# A nanobody against the helix and loops of YedF

The surface this nanobody covered on bacterial YedF, a sulfurtransferase-like selenium metabolism protein, combined a largely nonpolar helix face, an exposed tryptophan and neighbouring acidic loops. All structures and outcomes here were computed, and none was confirmed by experiment.

Target sequence: MVMCGTDSLGSGDRELGGKLMTSFLRTLEEMGEELWQLVFVNSGVKLAIETSEVLDDLKRLERNGTTILVCGTCLTHFELLEKKQVGVTTNMLDIVTAMQLADKVINV

Starting nanobody: QVQLQESGGGLVQAGGSLRLSCAASGSTSRINYMGWYRQAPGKEREQVAGITRGGTPLYADSVKGRFTISRDNDTVYLQMNSLKPEDTAVYYCAAYARNPGRRYAHILYWGQGTQVTVSS

The predicted pose of the binder on its target:
Amino acid sequence: MVMCGTDSLGSGDRELGGKLMTSFLRTLEEMGEELWQLVFVNSGVKLAIETSEVLDDLKRLERNGTTILVCGTCLTHFELLEKKQVGVTTNMLDIVTAMQLADKVINV
Amino acid sequence: QVQLQESGGGLVQAGGSLRLSCAASGSTSRINYMGWYRQAPGKEREQVAGITRGGTPLYADSVKGRFTISRDNDTVYLQMNSLKPEDTAVYYCAAYARNPGRRYAHILYWGQGTQVTVSS
């Protein structure tokens, strides 16, 4: 399981963090069948909306068998619920359930 | 393969109780989670309670203190107390079983669903 807590990889320069997140998500395709779930919470939900630069990358991951979970409370907070274009809108109970089942949880 | 059979749904007045059961059969040794989801008309299916192989239950905030999940081997139970009209839904048993053909993955299995109707 990979959990993205923000739309930027790491803290510091936001422009660089955005580029790093894009590179990270594209590199996740190399995991193939070993990537069960990809989870977006907080500002990370912005990566799953219609204007996201990584939207096509996420759609490829989903088509190739990765389950993508997107925090519904977070989408509602940002007024993005109707703009999500990839993944399943879920809640914290589903996310914690997935964390308990995963062999590894990787936070970025 | 995992098969799930629900029972115990029905009609009840507000403030009443129901007990749902779900029996798993087939390749049940791979099951690491059993739980209950519900789908009200016009709404998305949502988890209400779940229990892992370790036995720690988790609950949705909307049912905490009213619903109790328990597991006895390959059977999971949902005790629903102090029922409210908003609890009206089709209740589905669910199980996550480890995928034998895909490392780190689980397969999600569903029951057929049982109707719970809470009248005011």

Numbering runs sequentially along each chain, without an antibody scheme. Each mutant was made from and compared with the parent, the best design at that point.

## CDR3 at the acidic loops

The mutant with histidine in place of Tyr104 was predicted to be about as able to bind as the parent. Tyrosine had rested against the target's Glu34 and Asp103, and histidine kept those contacts while hydrogen bonding to both. The bonds may only have repaid the cost of taking these acids away from water. The edit was not kept.

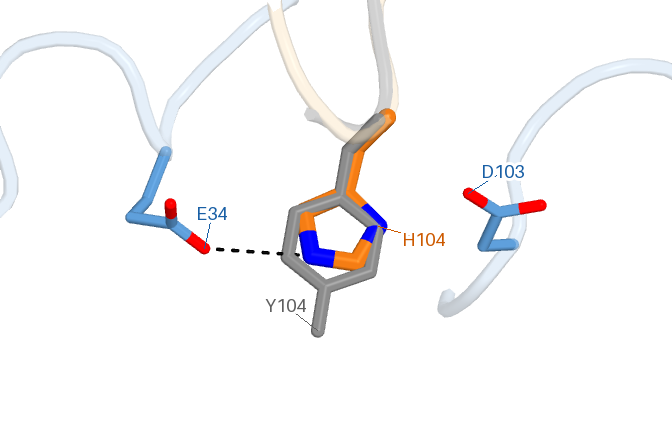
Histidine in place of Tyr104 near target Glu34 and Asp103, with the old side chain gray, the new one orange and target residues blue. Dashes in these pictures mark polar contacts in a single prediction; the discussion ignores those that don't recur across predictions.

For serine in place of Arg98, the affinity forecast was a steep decline. Arginine had formed a salt bridge with target Asp103, whereas serine, short and uncharged, found no lasting partner. That charge pair seemed to be an anchor, and arginine stayed.

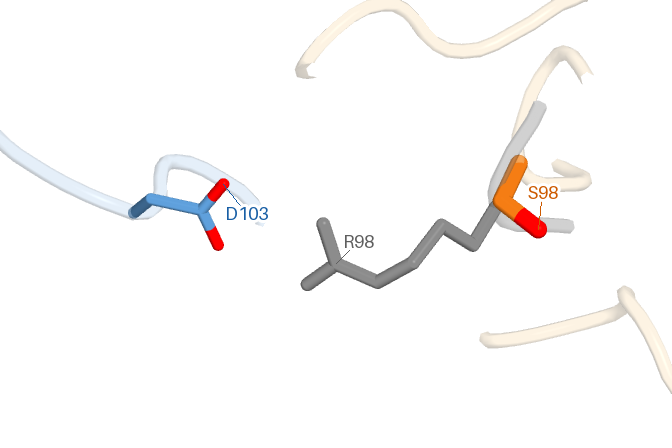
Serine in place of Arg98, with target Asp103.

## CDR2 and CDR3 on the helix and tryptophan

With tryptophan in place of Leu58 and methionine in place of His106, the binder was expected to fall far short of the parent. Leu58, in CDR2, had lain against target Leu93, Val96 and Gln100, and His106, in CDR3, against target Trp36 and Leu101. The mutant could not be placed reliably, leaving the blame unassigned, and it was dropped.

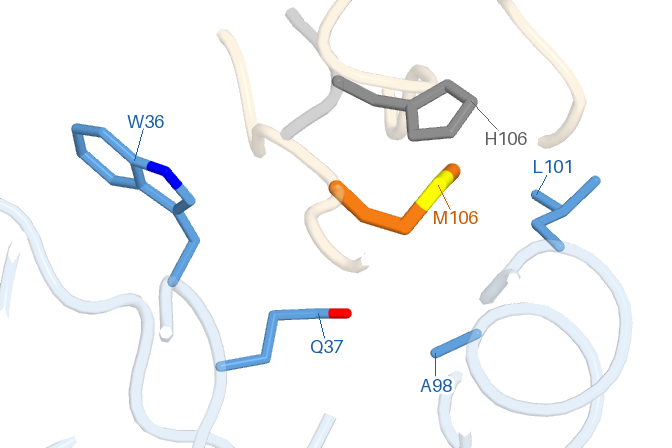
Methionine in place of His106, with target Trp36, Gln37, Ala98 and Leu101.

Given phenylalanine in place of Leu58, predicted binding dropped sharply. Leucine's fit against the target helix gave way to an uncertain binding mode. Both side chains are hydrophobic, so the larger, rigid ring was the likely problem, and leucine remained.

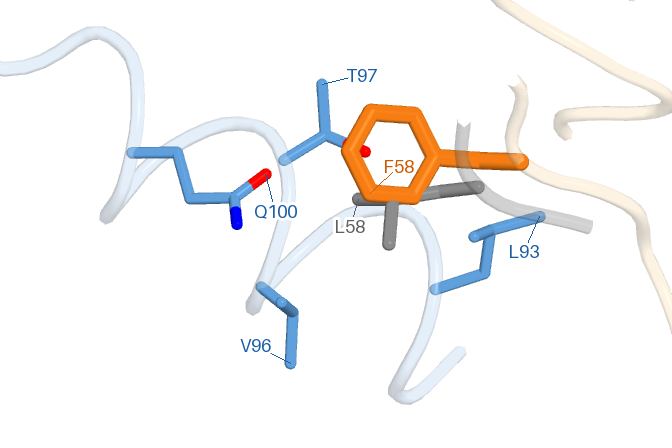
Phenylalanine in place of Leu58, with target Leu93, Val96, Thr97 and Gln100.

Asparagine in place of Tyr96, together with glutamine in place of Arg103, greatly weakened the modelled interaction. The binder's Tyr96 had covered target Trp36 and Leu101, while its Arg103 only grazed target Glu33 and Glu34. No dependable complex emerged. Losing the ring was a plausible cause, though losing positive charge could also have mattered. Neither edit was kept.

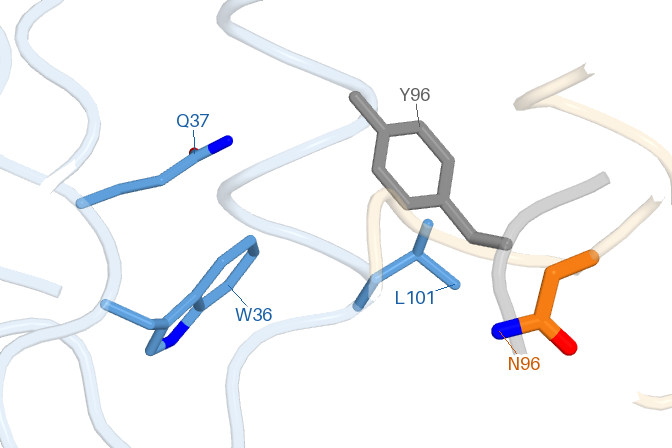
Asparagine in place of Tyr96, with target Trp36, Gln37 and Leu101.

Tryptophan in place of Leu58, this time alone, was predicted to leave the binder far less able to bind, and was discarded. Again no settled arrangement replaced leucine's helix contacts. This edit was enough to explain the earlier double mutant, so methionine at binder position 106 remained unjudged. Two aromatic failures suggested limited room at position 58.

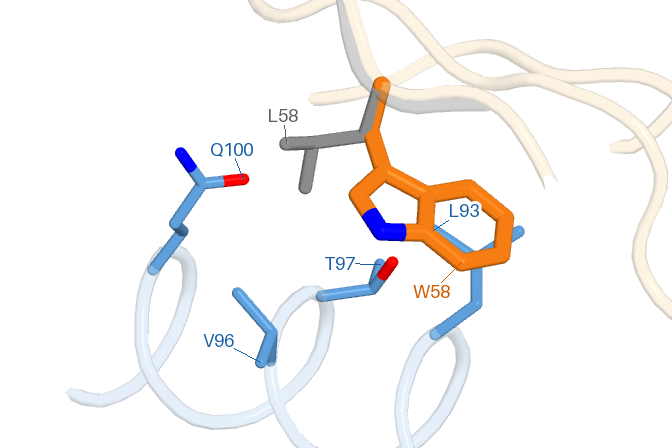
Tryptophan in place of Leu58, laid onto the earlier design's pose, with target Leu93, Val96, Thr97 and Gln100.

The affinity forecast for glutamate in place of Tyr96 was a large decline. The ring's contacts with target Trp36 and Leu101 gave way to an unreliable placement. A carboxylate probably suited neither this nonpolar patch nor its acidic surroundings, and tyrosine stayed.

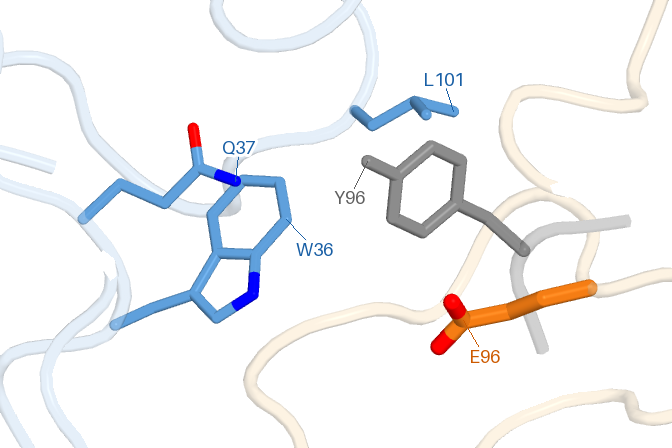
Glutamate in place of Tyr96, with target Trp36, Gln37 and Leu101.

## CDR3 and CDR1 around the rim

Carrying arginine in place of Gly101, the binder was expected to track the parent closely. Glycine had just brushed target Glu33, and arginine made no persistent contact. Positive charge without a partner apparently added little, and the edit was left behind.

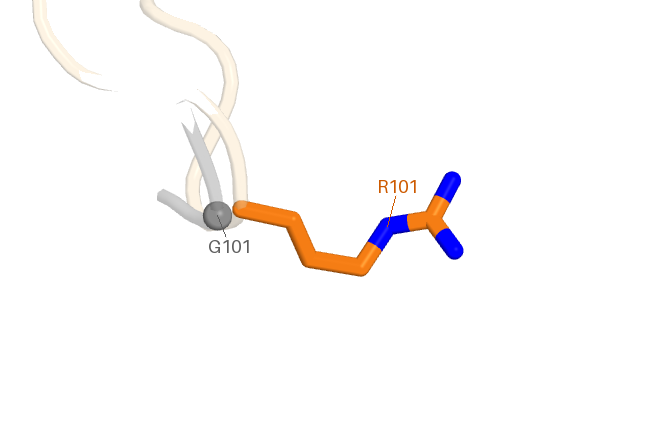
Arginine in place of Gly101, with no target residue close enough to be drawn.

With glycine in place of Arg98 and asparagine in place of Arg103, computed binding fell steeply. The edits removed the salt bridge to target Asp103 and a glancing contact with target Glu33 and Glu34, and the complex became uncertain. The serine mutant pointed to the loss of Arg98, although the second edit was never isolated. Both arginines stayed.

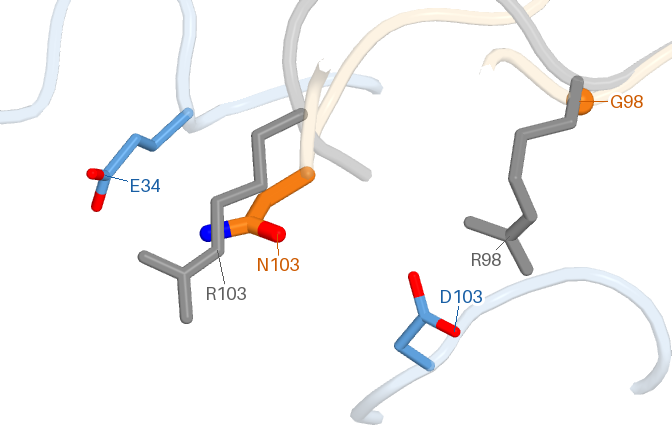
Asparagine in place of Arg103 and glycine in place of Arg98, laid onto the earlier design's pose, with target Glu34 and Asp103.

Valine in place of Ala105 strengthened the predicted interaction. Like alanine, it sat against target Trp36, but offered more nonpolar surface. The backbone of the binder's His106 gained a hydrogen bond to that tryptophan, while its Arg102 lost one to the backbone of target Leu35. The loop may have settled more snugly, and this mutant became the parent.

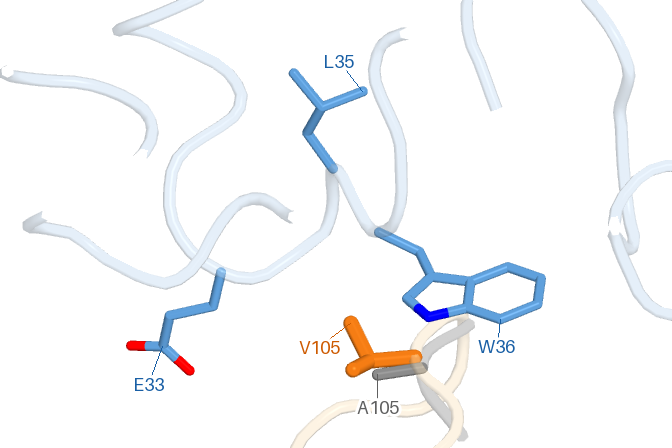
Valine in place of Ala105, with target Glu33, Leu35 and Trp36.

Valine in place of Asn32, in CDR1, was predicted to leave the binder less able to bind. Either residue only skimmed target Leu101. Elsewhere, binder His106 gained a hydrogen bond to that leucine's backbone, but framework Tyr37 lost its bond to target Asp94, and binder Thr52 left target Gln100. The cost seemed indirect, perhaps a shift in seating, and the edit was rejected.

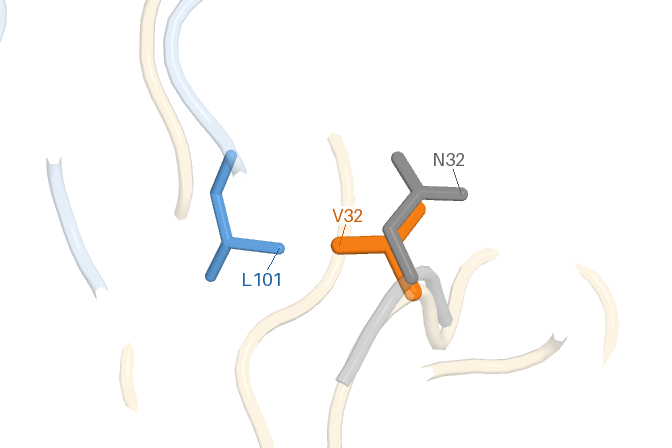
Valine in place of Asn32, with target Leu101.

## From the glutamates to the helix end

For valine in place of Thr52 with histidine in place of Arg102, the affinity forecast was an improvement. In CDR2, valine kept threonine's contact with target Gln100 and added nonpolar Leu101. In CDR3, arginine had lain along target Glu33 and bonded to its backbone, whereas histidine touched and hydrogen bonded to both Glu33 and Glu34. Binder Val105 also took over contact with Glu34 from Tyr104. Either edit could have supplied the gain, and both entered the parent.

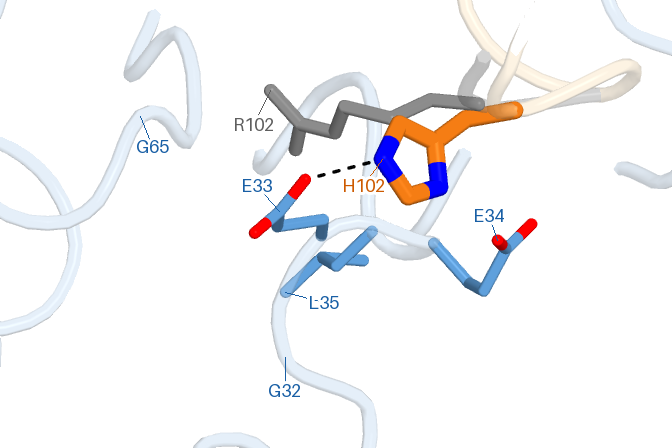
Histidine in place of Arg102, with target Gly32, Glu33, Glu34, Leu35 and Gly65.

With leucine in place of Tyr33, asparagine in place of His102 and histidine in place of Tyr104, the binder was expected to underperform the parent badly. Leucine, in CDR1, still met target Thr97 and Leu101. Asparagine traded histidine's hold on the glutamates for a bond to the Glu33 backbone, and His104 lay against target Glu34 instead of Asp103.

Framework Gln47 also exchanged its bond to target Asp94 for a backbone bond to Asn91, among other shifts. Histidine at 104 had been neutral in the starting design, which cast suspicion on the other two edits without separating them. None was kept.

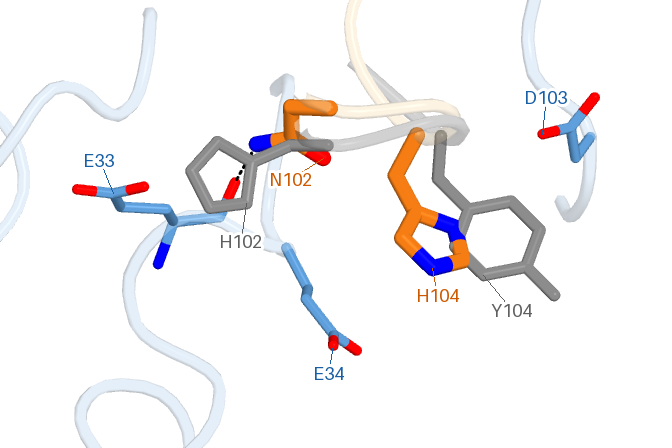
Asparagine in place of His102 and histidine in place of Tyr104, with target Glu33, Glu34 and Asp103.

Given arginine in place of Pro57, histidine in place of Tyr104 and tyrosine in place of His106, predicted binding rose. Neither residue at CDR2 position 57 held on to the target. His104 added a hydrogen bond to its contact with target Asp103. Tyr106 preserved the backbone bond to target Trp36 and the contacts with Trp36 and Leu101, and also bonded to the Leu101 backbone.

Binder Leu58 picked up target Thr97, while Val52 lost Leu101. Tyrosine's longer reach offered a plausible explanation, but no edit was isolated in this parent. All three were carried forward.

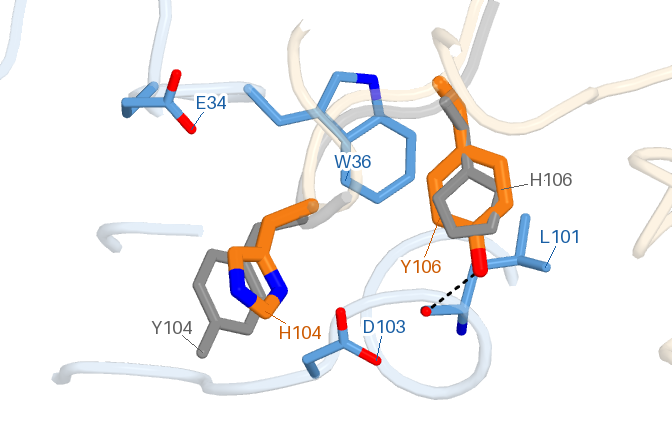
Tyrosine in place of His106 and histidine in place of Tyr104, with target Glu34, Trp36, Leu101 and Asp103.

Tyrosine in place of Arg98, with tyrosine in place of His104, severely weakened the modelled interaction. The salt bridge to target Asp103 became a neutral hydrogen bond, and Tyr104 touched that aspartate without bonding to it. Binder His102 also stopped resting against target Glu34. Earlier parents had tolerated Tyr104, so the missing charge was the likelier cause. The parent stood.

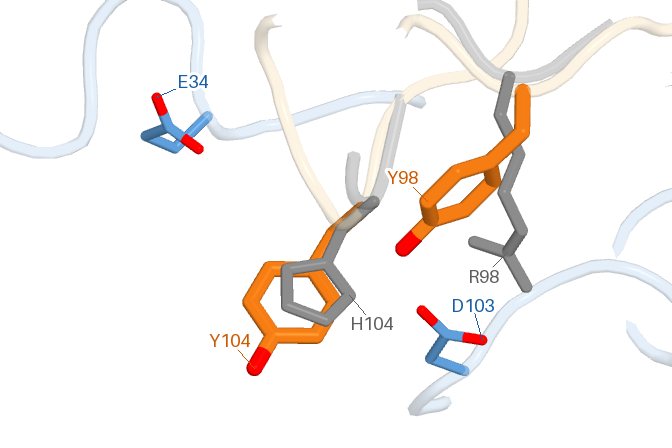
Tyrosine in place of His104 and of Arg98, with target Glu34 and Asp103.

Lysine in place of Tyr106 was predicted to leave the binder less able to bind. It kept the contact and backbone bond with target Trp36 and formed a salt bridge with Asp103, but lost all hold on Leu101. Further charge at an aspartate already paired with binder Arg98 apparently did not repay that loss, so tyrosine stayed.

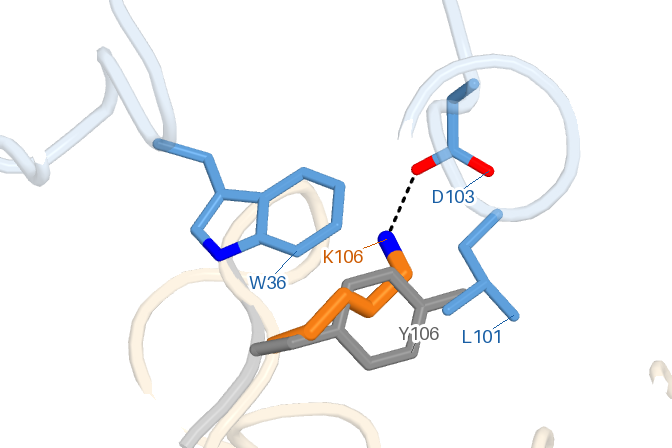
Lysine in place of Tyr106, with target Trp36, Leu101 and Asp103.

## The whole interface

The best design carried Val52, Arg57, His102, His104, Val105 and Tyr106. Its complex was modelled with confidence, and it was predicted to bind far better than the starting nanobody.

Final nanobody: QVQLQESGGGLVQAGGSLRLSCAASGSTSRINYMGWYRQAPGKEREQVAGIVRGGTRLYADSVKGRFTISRDNDTVYLQMNSLKPEDTAVYYCAAYARNPGHRHVYILYWGQGTQVTVSS

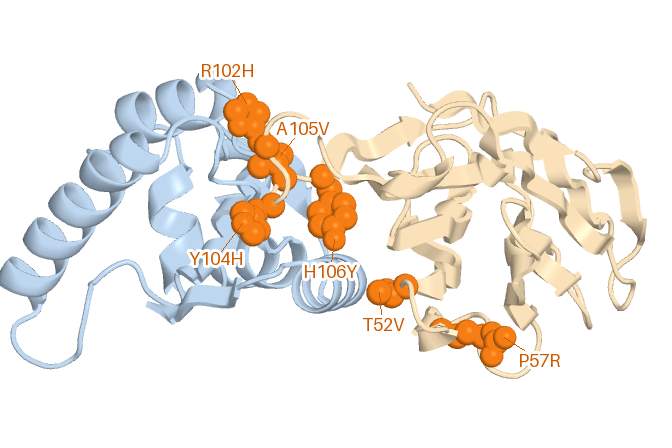
The final complex, with the target pale blue, the binder pale orange and side chains that differ from the start as orange spheres.

The predictions favored covering target Trp36 and Leu101 with aromatic rings at binder positions 96 and 106, with a small branched side chain at 105 against Trp36. At target Asp103 they favored arginine at binder position 98, while position 104 accepted histidine or tyrosine. Histidine at 102 suited target Glu33 and Glu34, although it was never tested alone.

Along the target helix, the favored design used leucine at 58, valine at 52 and tyrosine at 33, with framework Tyr37 and Gln47 supplying hydrogen bonds to target Asp94. The predictions argued against aromatic bulk at binder position 58, an acid at 96, neutral replacements for Arg98 and valine at 32. Despite the acidic surface, they gave no reward for extra positive charge that lacked a partner or came at the expense of covering target Leu101.